# Editing a minibinder against ribonuclease VapC

The target is ribonuclease VapC from Hyphomicrobiales.

Target sequence: MLLETTIISKFSPDKNEKPSDAVKAWFHEQGEADALYLSAITIAEVEKGMRSLHRRGVIERAKRLNAWLDFILESFGDRILNVDPIVARIAGAMEDMATAKGRHPRLGDVIIAATAKGYGLTVITENLKDFVPLGVAVDLPAVFKP

Starting binder, the first template: QFLFDPDESPEEMLKYYLEKARAAFESGEKTEANLRPIRRLRDFLRVIKRYYPEELPELIKEAEELLAKIEEANQ

The predicted pose of the binder on its target:
């Protein structure tokens, strides 16, 4: 399963919302099975957020977010998937298809979807409306639903 | 625990990983279920030493002593 950025960010020290015990247990179980993947674009999105906090003077929160991101890098390792030429070509095709249908998807979402498709993974996201039109397998486990 | 629990401080998280790794080592079994907490402590300790070197000196020392003891037992 490929986690969309907002899903992994539920464990970010920058969020005021707390993940439920059911969500925590789901992450633990899937993490123990090495079933969780990230796109390299998620790393870039979190890095951008951390640097924005630092530039705005929210230094201690930025430090906590940077430490969290570094632990993500250590824990996921090679389950952080690169944007290689194969993924890039899938992303170009997805973006063209979306444009032909009058949509303007966020480039980060296109790359996440293309990474999942290139690796035969399902995208886990709460933003089904943003990912379903890209023609990738999309799901949201019941533990995330109210 | 998977990552920084937003409900817990760096101190609480280091205590958690330390206790899990200690229990796994004391079990004496080299199963994946017992090796994983030790890896998690090693990974988390590296991050804590990098970002919080002055805040938790005694817990860092305790974690380093446990990891050294584990390494000696594997030789």

All structures and binding effects here are computed predictions, not measurements.

## Design 1: F2->A

Binder F2 lies in the N-terminal loop, with no reliable contacts because the template cannot be confidently placed. Is F2->A favourable or unfavourable for binding?

Neither; it is predicted to be about neutral. The pose remains uncertain, so little can be inferred, and the template stays.

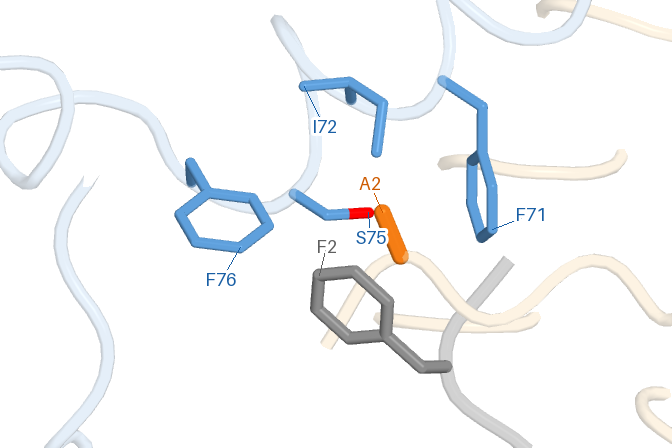
F2->A near target F71, I72, S75 and F76, with the old binder laid onto the new pose (old side chain gray, new orange, target blue). Here and below, any dashes link polar atoms that lie close in one sampled model; some don't hold up in repeat predictions, and the text doesn't count them.

## Design 2: F4->P

Binder F4, in the same loop, also lacks dependable contacts. Which way does F4->P move binding?

Sharply upward in the prediction, making this the template. P4 rests against target F71. Proline may stiffen the loop while offering a compact nonpolar surface to the aromatic ring.

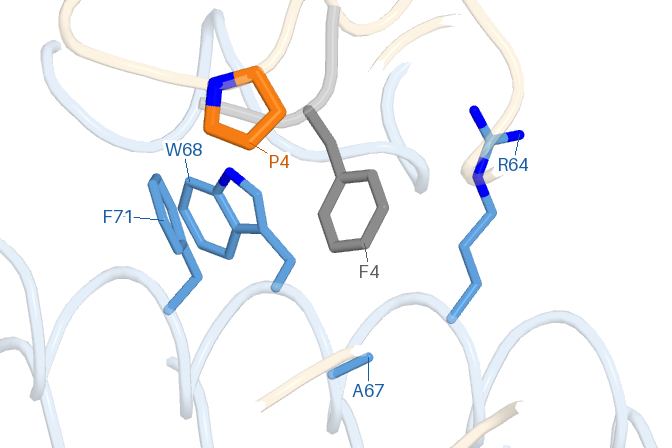
F4->P with target R64, A67, W68 and F71.

## Design 3: L3->A + D43->I

Binder L3 touches target F11 and F27, while D43 in the binder's second helix lies against the like-charged target E74. Keep or cut L3->A + D43->I?

Cut; predicted binding worsens. I43 meets target F71 and E74, but A3 retains only F27, and binder E55 loses its salt bridge to target K63. Shrinking the loop's hydrophobic anchor may outweigh any relief of charge repulsion.

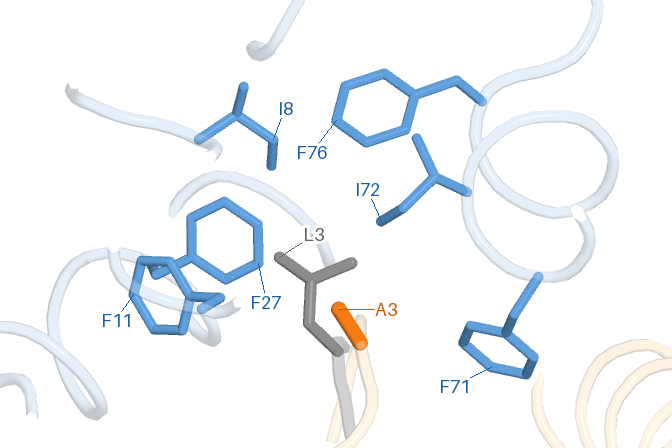
L3->A with target I8, F11, F27, F71, I72 and F76.

## Design 4: D43->A + R50->K

Binder D43 still faces target E74, and R50, further along the helix, forms a salt bridge with target D70. What happens to binding with D43->A + R50->K?

Predicted binding increases, and both edits enter the template. A43 touches E74 without repelling it, and K50 preserves the bridge to D70. Removing the acid is a plausible cause, though neither edit is tried alone.

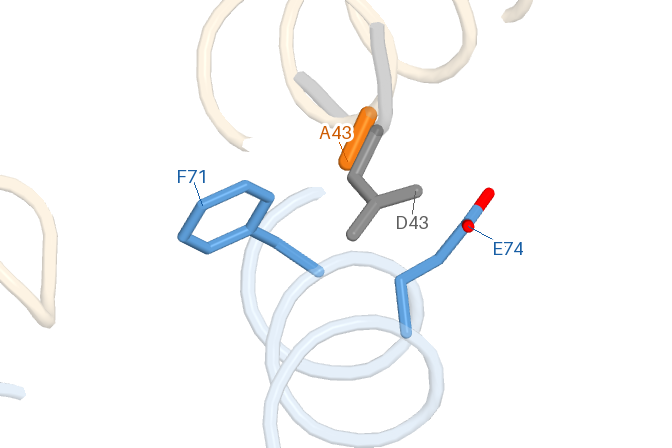
D43->A with target F71 and E74.

## Design 5: L3->I + F44->M

Binder L3 now nestles against target F11, F27 and I72, and F44 in the second helix touches target F71. How does L3->I + F44->M alter the interaction?

The modelled interaction is diminished, so the template stays. I3 additionally reaches target I8 and F76, and M44 still meets F71. Binder F2 loses a backbone hydrogen bond to target H28, but the contacts offer no clear explanation.

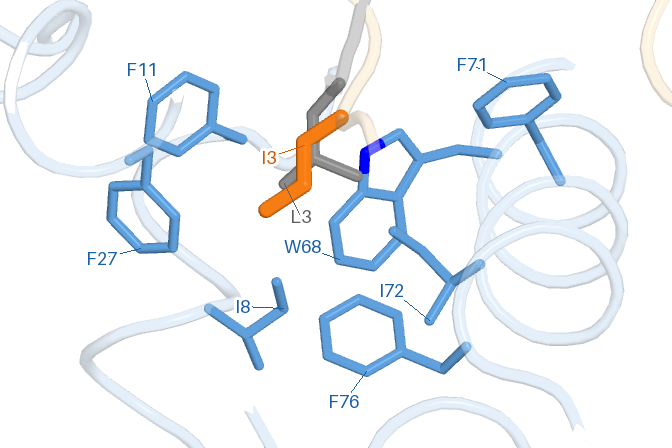
L3->I with target I8, F11, F27, W68, F71, I72 and F76.

## Design 6: P6->F + Y51->R

Binder loop residue P6 touches target F11, K18 and P19. Binder Y51, in the second helix, lies along target K63, N66, A67 and D70, hydrogen-bonding to D70 and, through backbone, to K63. Is P6->F + Y51->R favourable?

It is predicted to be unfavourable and is dropped. F6 shifts toward target P13, R64, A67, W68 and F71, while binder L3 leaves F11. R51 makes a salt bridge with D70 but packs only against A67. A displaced loop and lost tyrosine packing could both contribute.

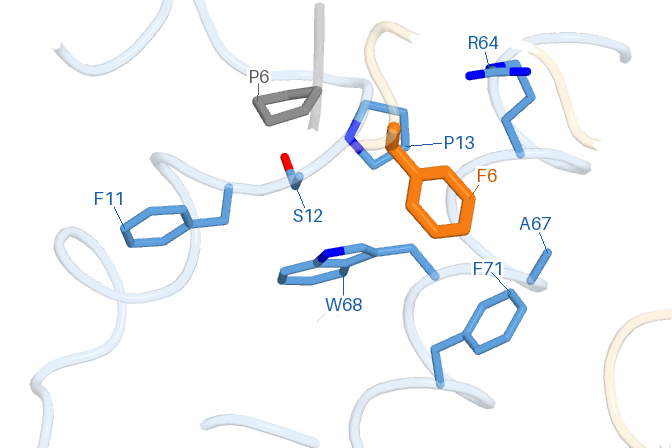
P6->F with target F11, S12, P13, R64, A67, W68 and F71.

## Design 7: F2->M + L3->A

Binder F2 touches target G31, L36, S75 and F76, with a backbone hydrogen bond to H28. Binder L3 contacts target F11, F27 and I72. Which direction does binding take with F2->M + L3->A?

Steeply downward in the model, so the template stays. No reliable pose remains, perhaps because the loop gives up too much hydrophobic bulk.

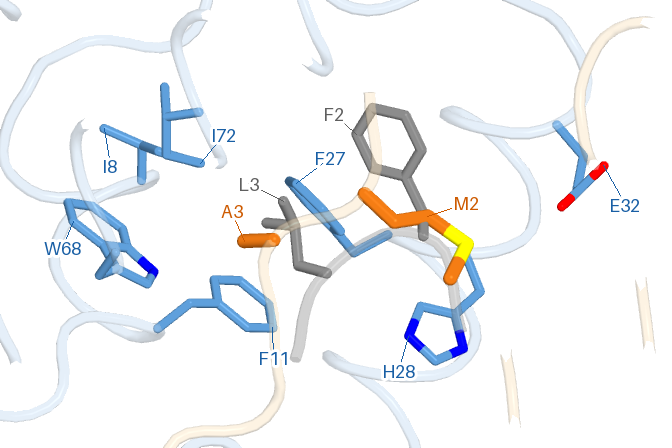
F2->M + L3->A with target I8, F11, F27, H28, E32, W68 and I72.

## Design 8: R40->Y

Binder R40, in the second helix, forms a salt bridge with target E32. What is the call on R40->Y: keep, cut or indifferent?

Cut; predicted binding worsens greatly. Y40 only grazes target G31 and F71, and binder E32 ends up near target D34. In this template, losing a positive charge beside an acidic patch appears costly.

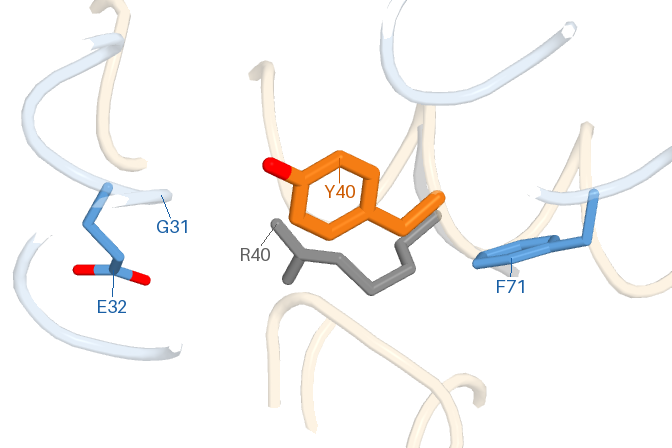
R40->Y with target G31, E32 and F71.

## Design 9: D7->Y + Y51->N

Binder loop residue D7 touches target K18 and pairs with K24. Binder Y51 spans target K63, N66, A67 and D70. What follows if we introduce D7->Y + Y51->N?

Predicted binding decreases, and neither edit is kept. Y7 lies against target K18 and P19 but cannot form the salt bridge. N51 hydrogen-bonds to D70 yet packs only against A67. Either loss could be responsible.

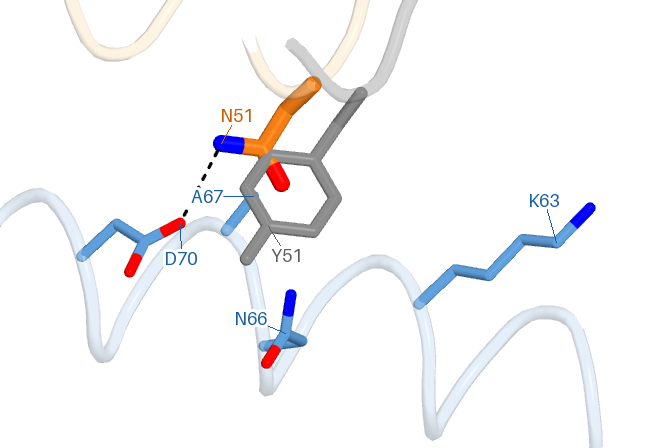
Y51->N with target K63, N66, A67 and D70.

## Design 10: R36->Q + K50->E

In the binder's second helix, R36 forms a salt bridge with target D34 and touches target E32, hydrogen-bonding to its backbone. Binder K50 pairs with target D70. How does R36->Q + K50->E affect the interaction?

The predicted interaction is greatly diminished, leaving the template unchanged. The binder can no longer be placed confidently. Both edits remove positive charges facing acids, and E50 would probably repel D70.

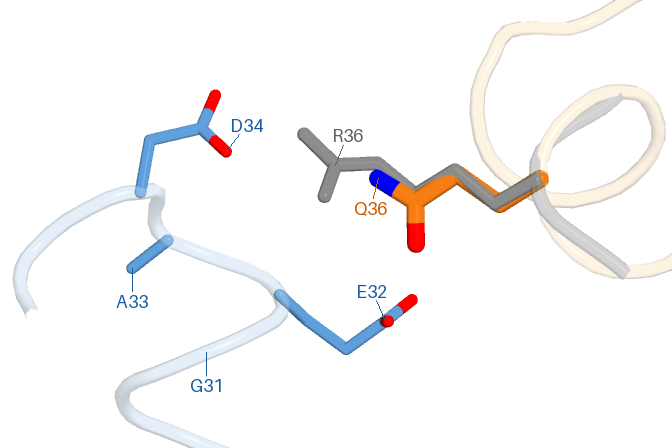
R36->Q near target G31, E32, A33 and D34, with the variant laid onto the earlier design's pose.

## Design 11: F2->T + L3->Y

Binder F2 contacts target H28, G31, L36, S75 and F76, while L3 meets target F11, F27 and I72. Is F2->T + L3->Y favourable or unfavourable?

Strongly unfavourable in the prediction, so it is discarded. The pose becomes uncertain. Threonine offers less nonpolar surface than phenylalanine, and tyrosine may be too bulky for the leucine's site.

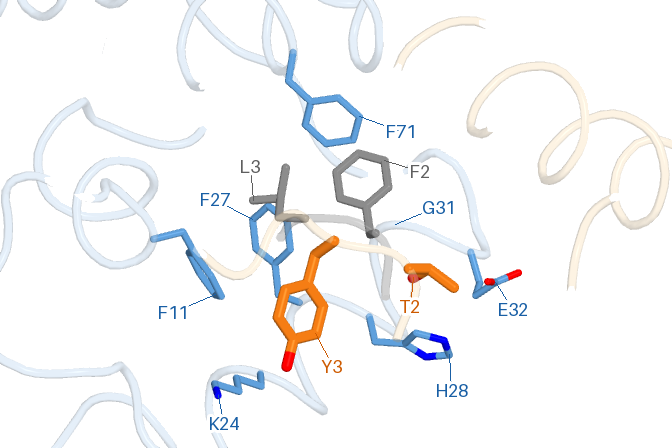
F2->T + L3->Y with target F11, K24, F27, H28, G31, E32 and F71.

## Design 12: P10->E + K50->Y

P10, in the binder's first helix, has no consistent target contact, whereas K50 pairs with target D70. Where does P10->E + K50->Y send binding?

Far downward in the model, and the template stays. E10 gains a salt bridge to target R64, but Y50 finds no lasting partner. The D70 bridge may be the more valuable, although losing proline could also disturb the helix's start.

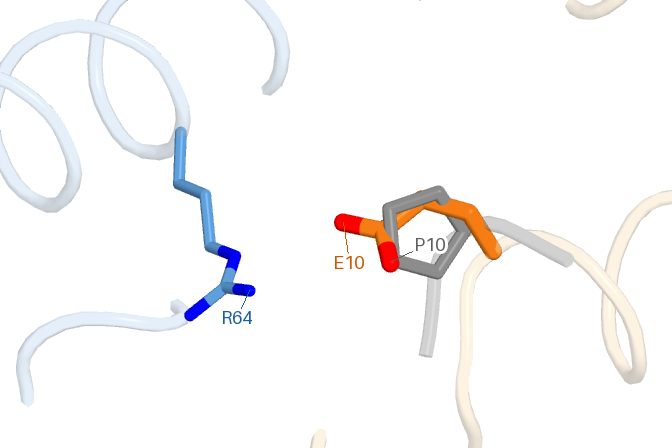
P10->E with target R64.

## Design 13: R36->Y + R46->K

Binder R36 engages target E32 and D34, and R46, on the same helix, forms a salt bridge with target E74. Keep, cut or indifferent on R36->Y + R46->K?

Indifferent; predicted binding is about flat, so the template stays. Y36 settles against target H28 and E32, and K46 retains the E74 bridge. Position 36 apparently need not be positive, which points suspicion in design 10 toward K50->E.

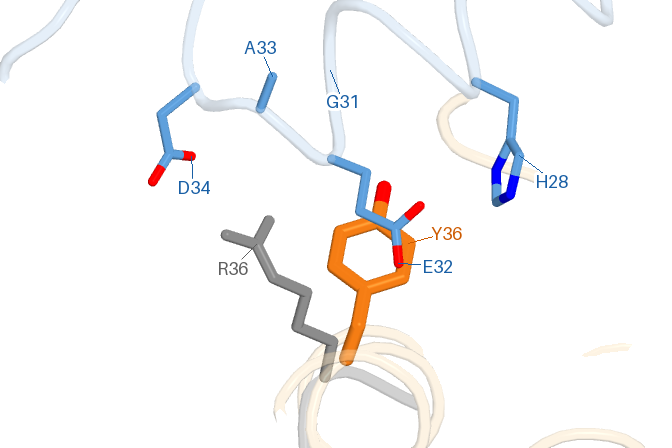
R36->Y with target H28, G31, E32, A33 and D34.

## Design 14: L3->I + F44->V

Binder L3 touches target F11, F27 and I72, and F44 touches target F71. What happens to binding with L3->I + F44->V?

Predicted binding increases, giving a new template. I3 contacts target I8, F11, F27 and F76, while V44 still meets F71. Binder Q1 gains hydrogen bonds to target G31 and D34 as binder F2 leaves H28, G31 and L36.

Design 5 differs only at position 44, so valine is favoured over methionine here, perhaps because its compact shape lets the loop settle differently. The isoleucine's own contribution remains unknown.

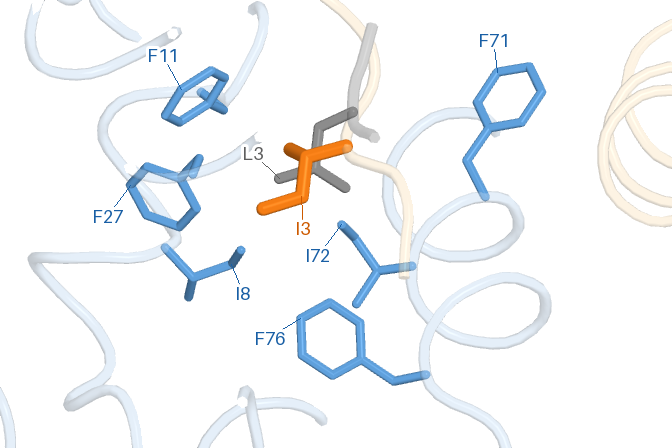
L3->I with target I8, F11, F27, F71, I72 and F76.

## Design 15: P37->E + R40->Y

In the binder's second helix, P37 makes no lasting target contact and R40 pairs with target E32. How does P37->E + R40->Y alter the interaction?

The modelled interaction is enhanced, and this becomes the template. E37 has no regular partner, Y40 merely brushes target G31, and binder R36 also loses a bridge to target E32. Binder Q1 gains contacts with target G31 and A35, and binder F2 with F71.

The edited residues' contacts do not explain the gain. Replacing proline may steady the helix, but the template has also changed since R40->Y was tried alone.

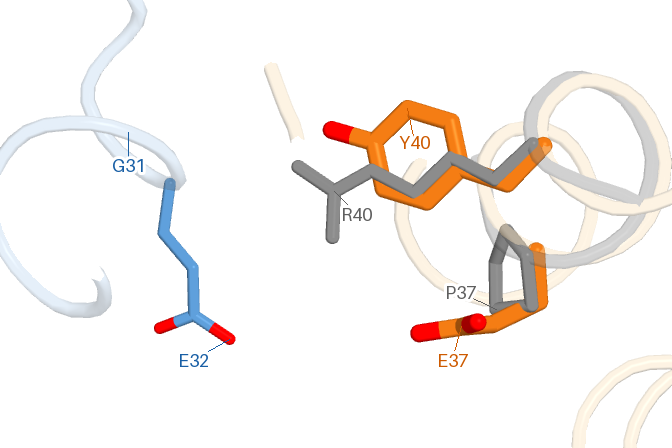
P37->E + R40->Y with target G31 and E32.

## Design 16: Y51->F

Binder Y51 lies along target K63, N66, A67 and D70, with hydrogen bonds to N66 and D70 and a backbone one to K63. Is Y51->F favourable?

It is predicted to be strongly unfavourable and is dropped. F51 preserves the packing and backbone bond but loses the bonds to N66 and D70, while some binder loop contacts shift. Since only the hydroxyl is removed, its hydrogen bonds probably matter greatly.

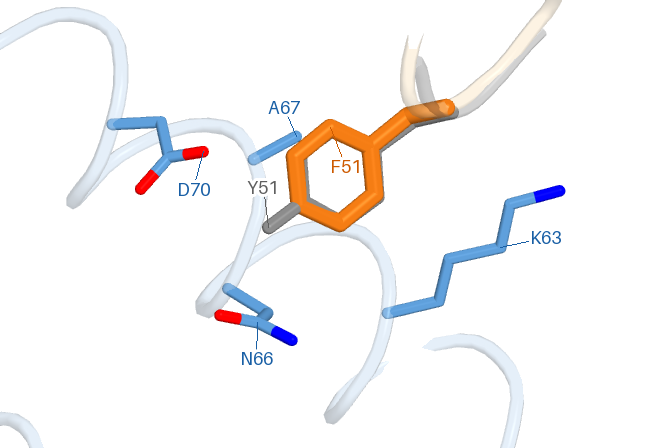
Y51->F with target K63, N66, A67 and D70.

## The final binder and what VapC wants

Design 15 is the best overall, with a confidently modelled interface and far better predicted binding than the start. It carries L3->I + F4->P + P37->E + R40->Y + D43->A + F44->V + R50->K.

Final sequence: QFIPDPDESPEEMLKYYLEKARAAFESGEKTEANLREIRYLRAVLRVIKKYYPEELPELIKEAEELLAKIEEANQ

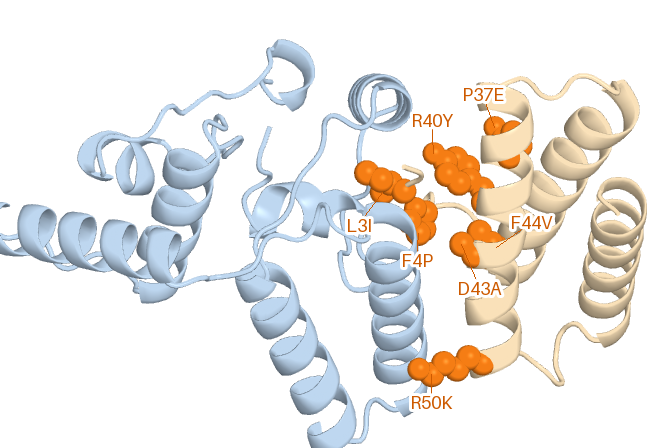
The final complex, with the target pale blue, the binder pale orange and side chains that differ from the start as orange spheres.

The predictions favour a binder loop that covers VapC's hydrophobic patch: phenylalanine at 2, a branched aliphatic residue at 3 against target I8, F11, F27 and F76, and proline at 4 against W68 and F71. Binder Q1 hydrogen-bonds to the target around G31 and D34, P6 touches target F11, K18 and P19, and D5 and D7 pair with target K24.

On the binder's second helix, they favour nonpolar V44, V47 and I48 around target F71, a small neutral residue at 43 beside E74, and positive charges at 46 and 50 facing E74 and D70. Position 51 is best served by tyrosine, which combines packing with hydrogen bonds to target N66 and D70. Positions 36 and 40 can do without arginine, depending on the surrounding sequence.

The predictions argue against losing the hydroxyl at 51 and, less directly because those edits come in pairs, against acids at 43 or 50, methionine at 44, and alanine or tyrosine at 3.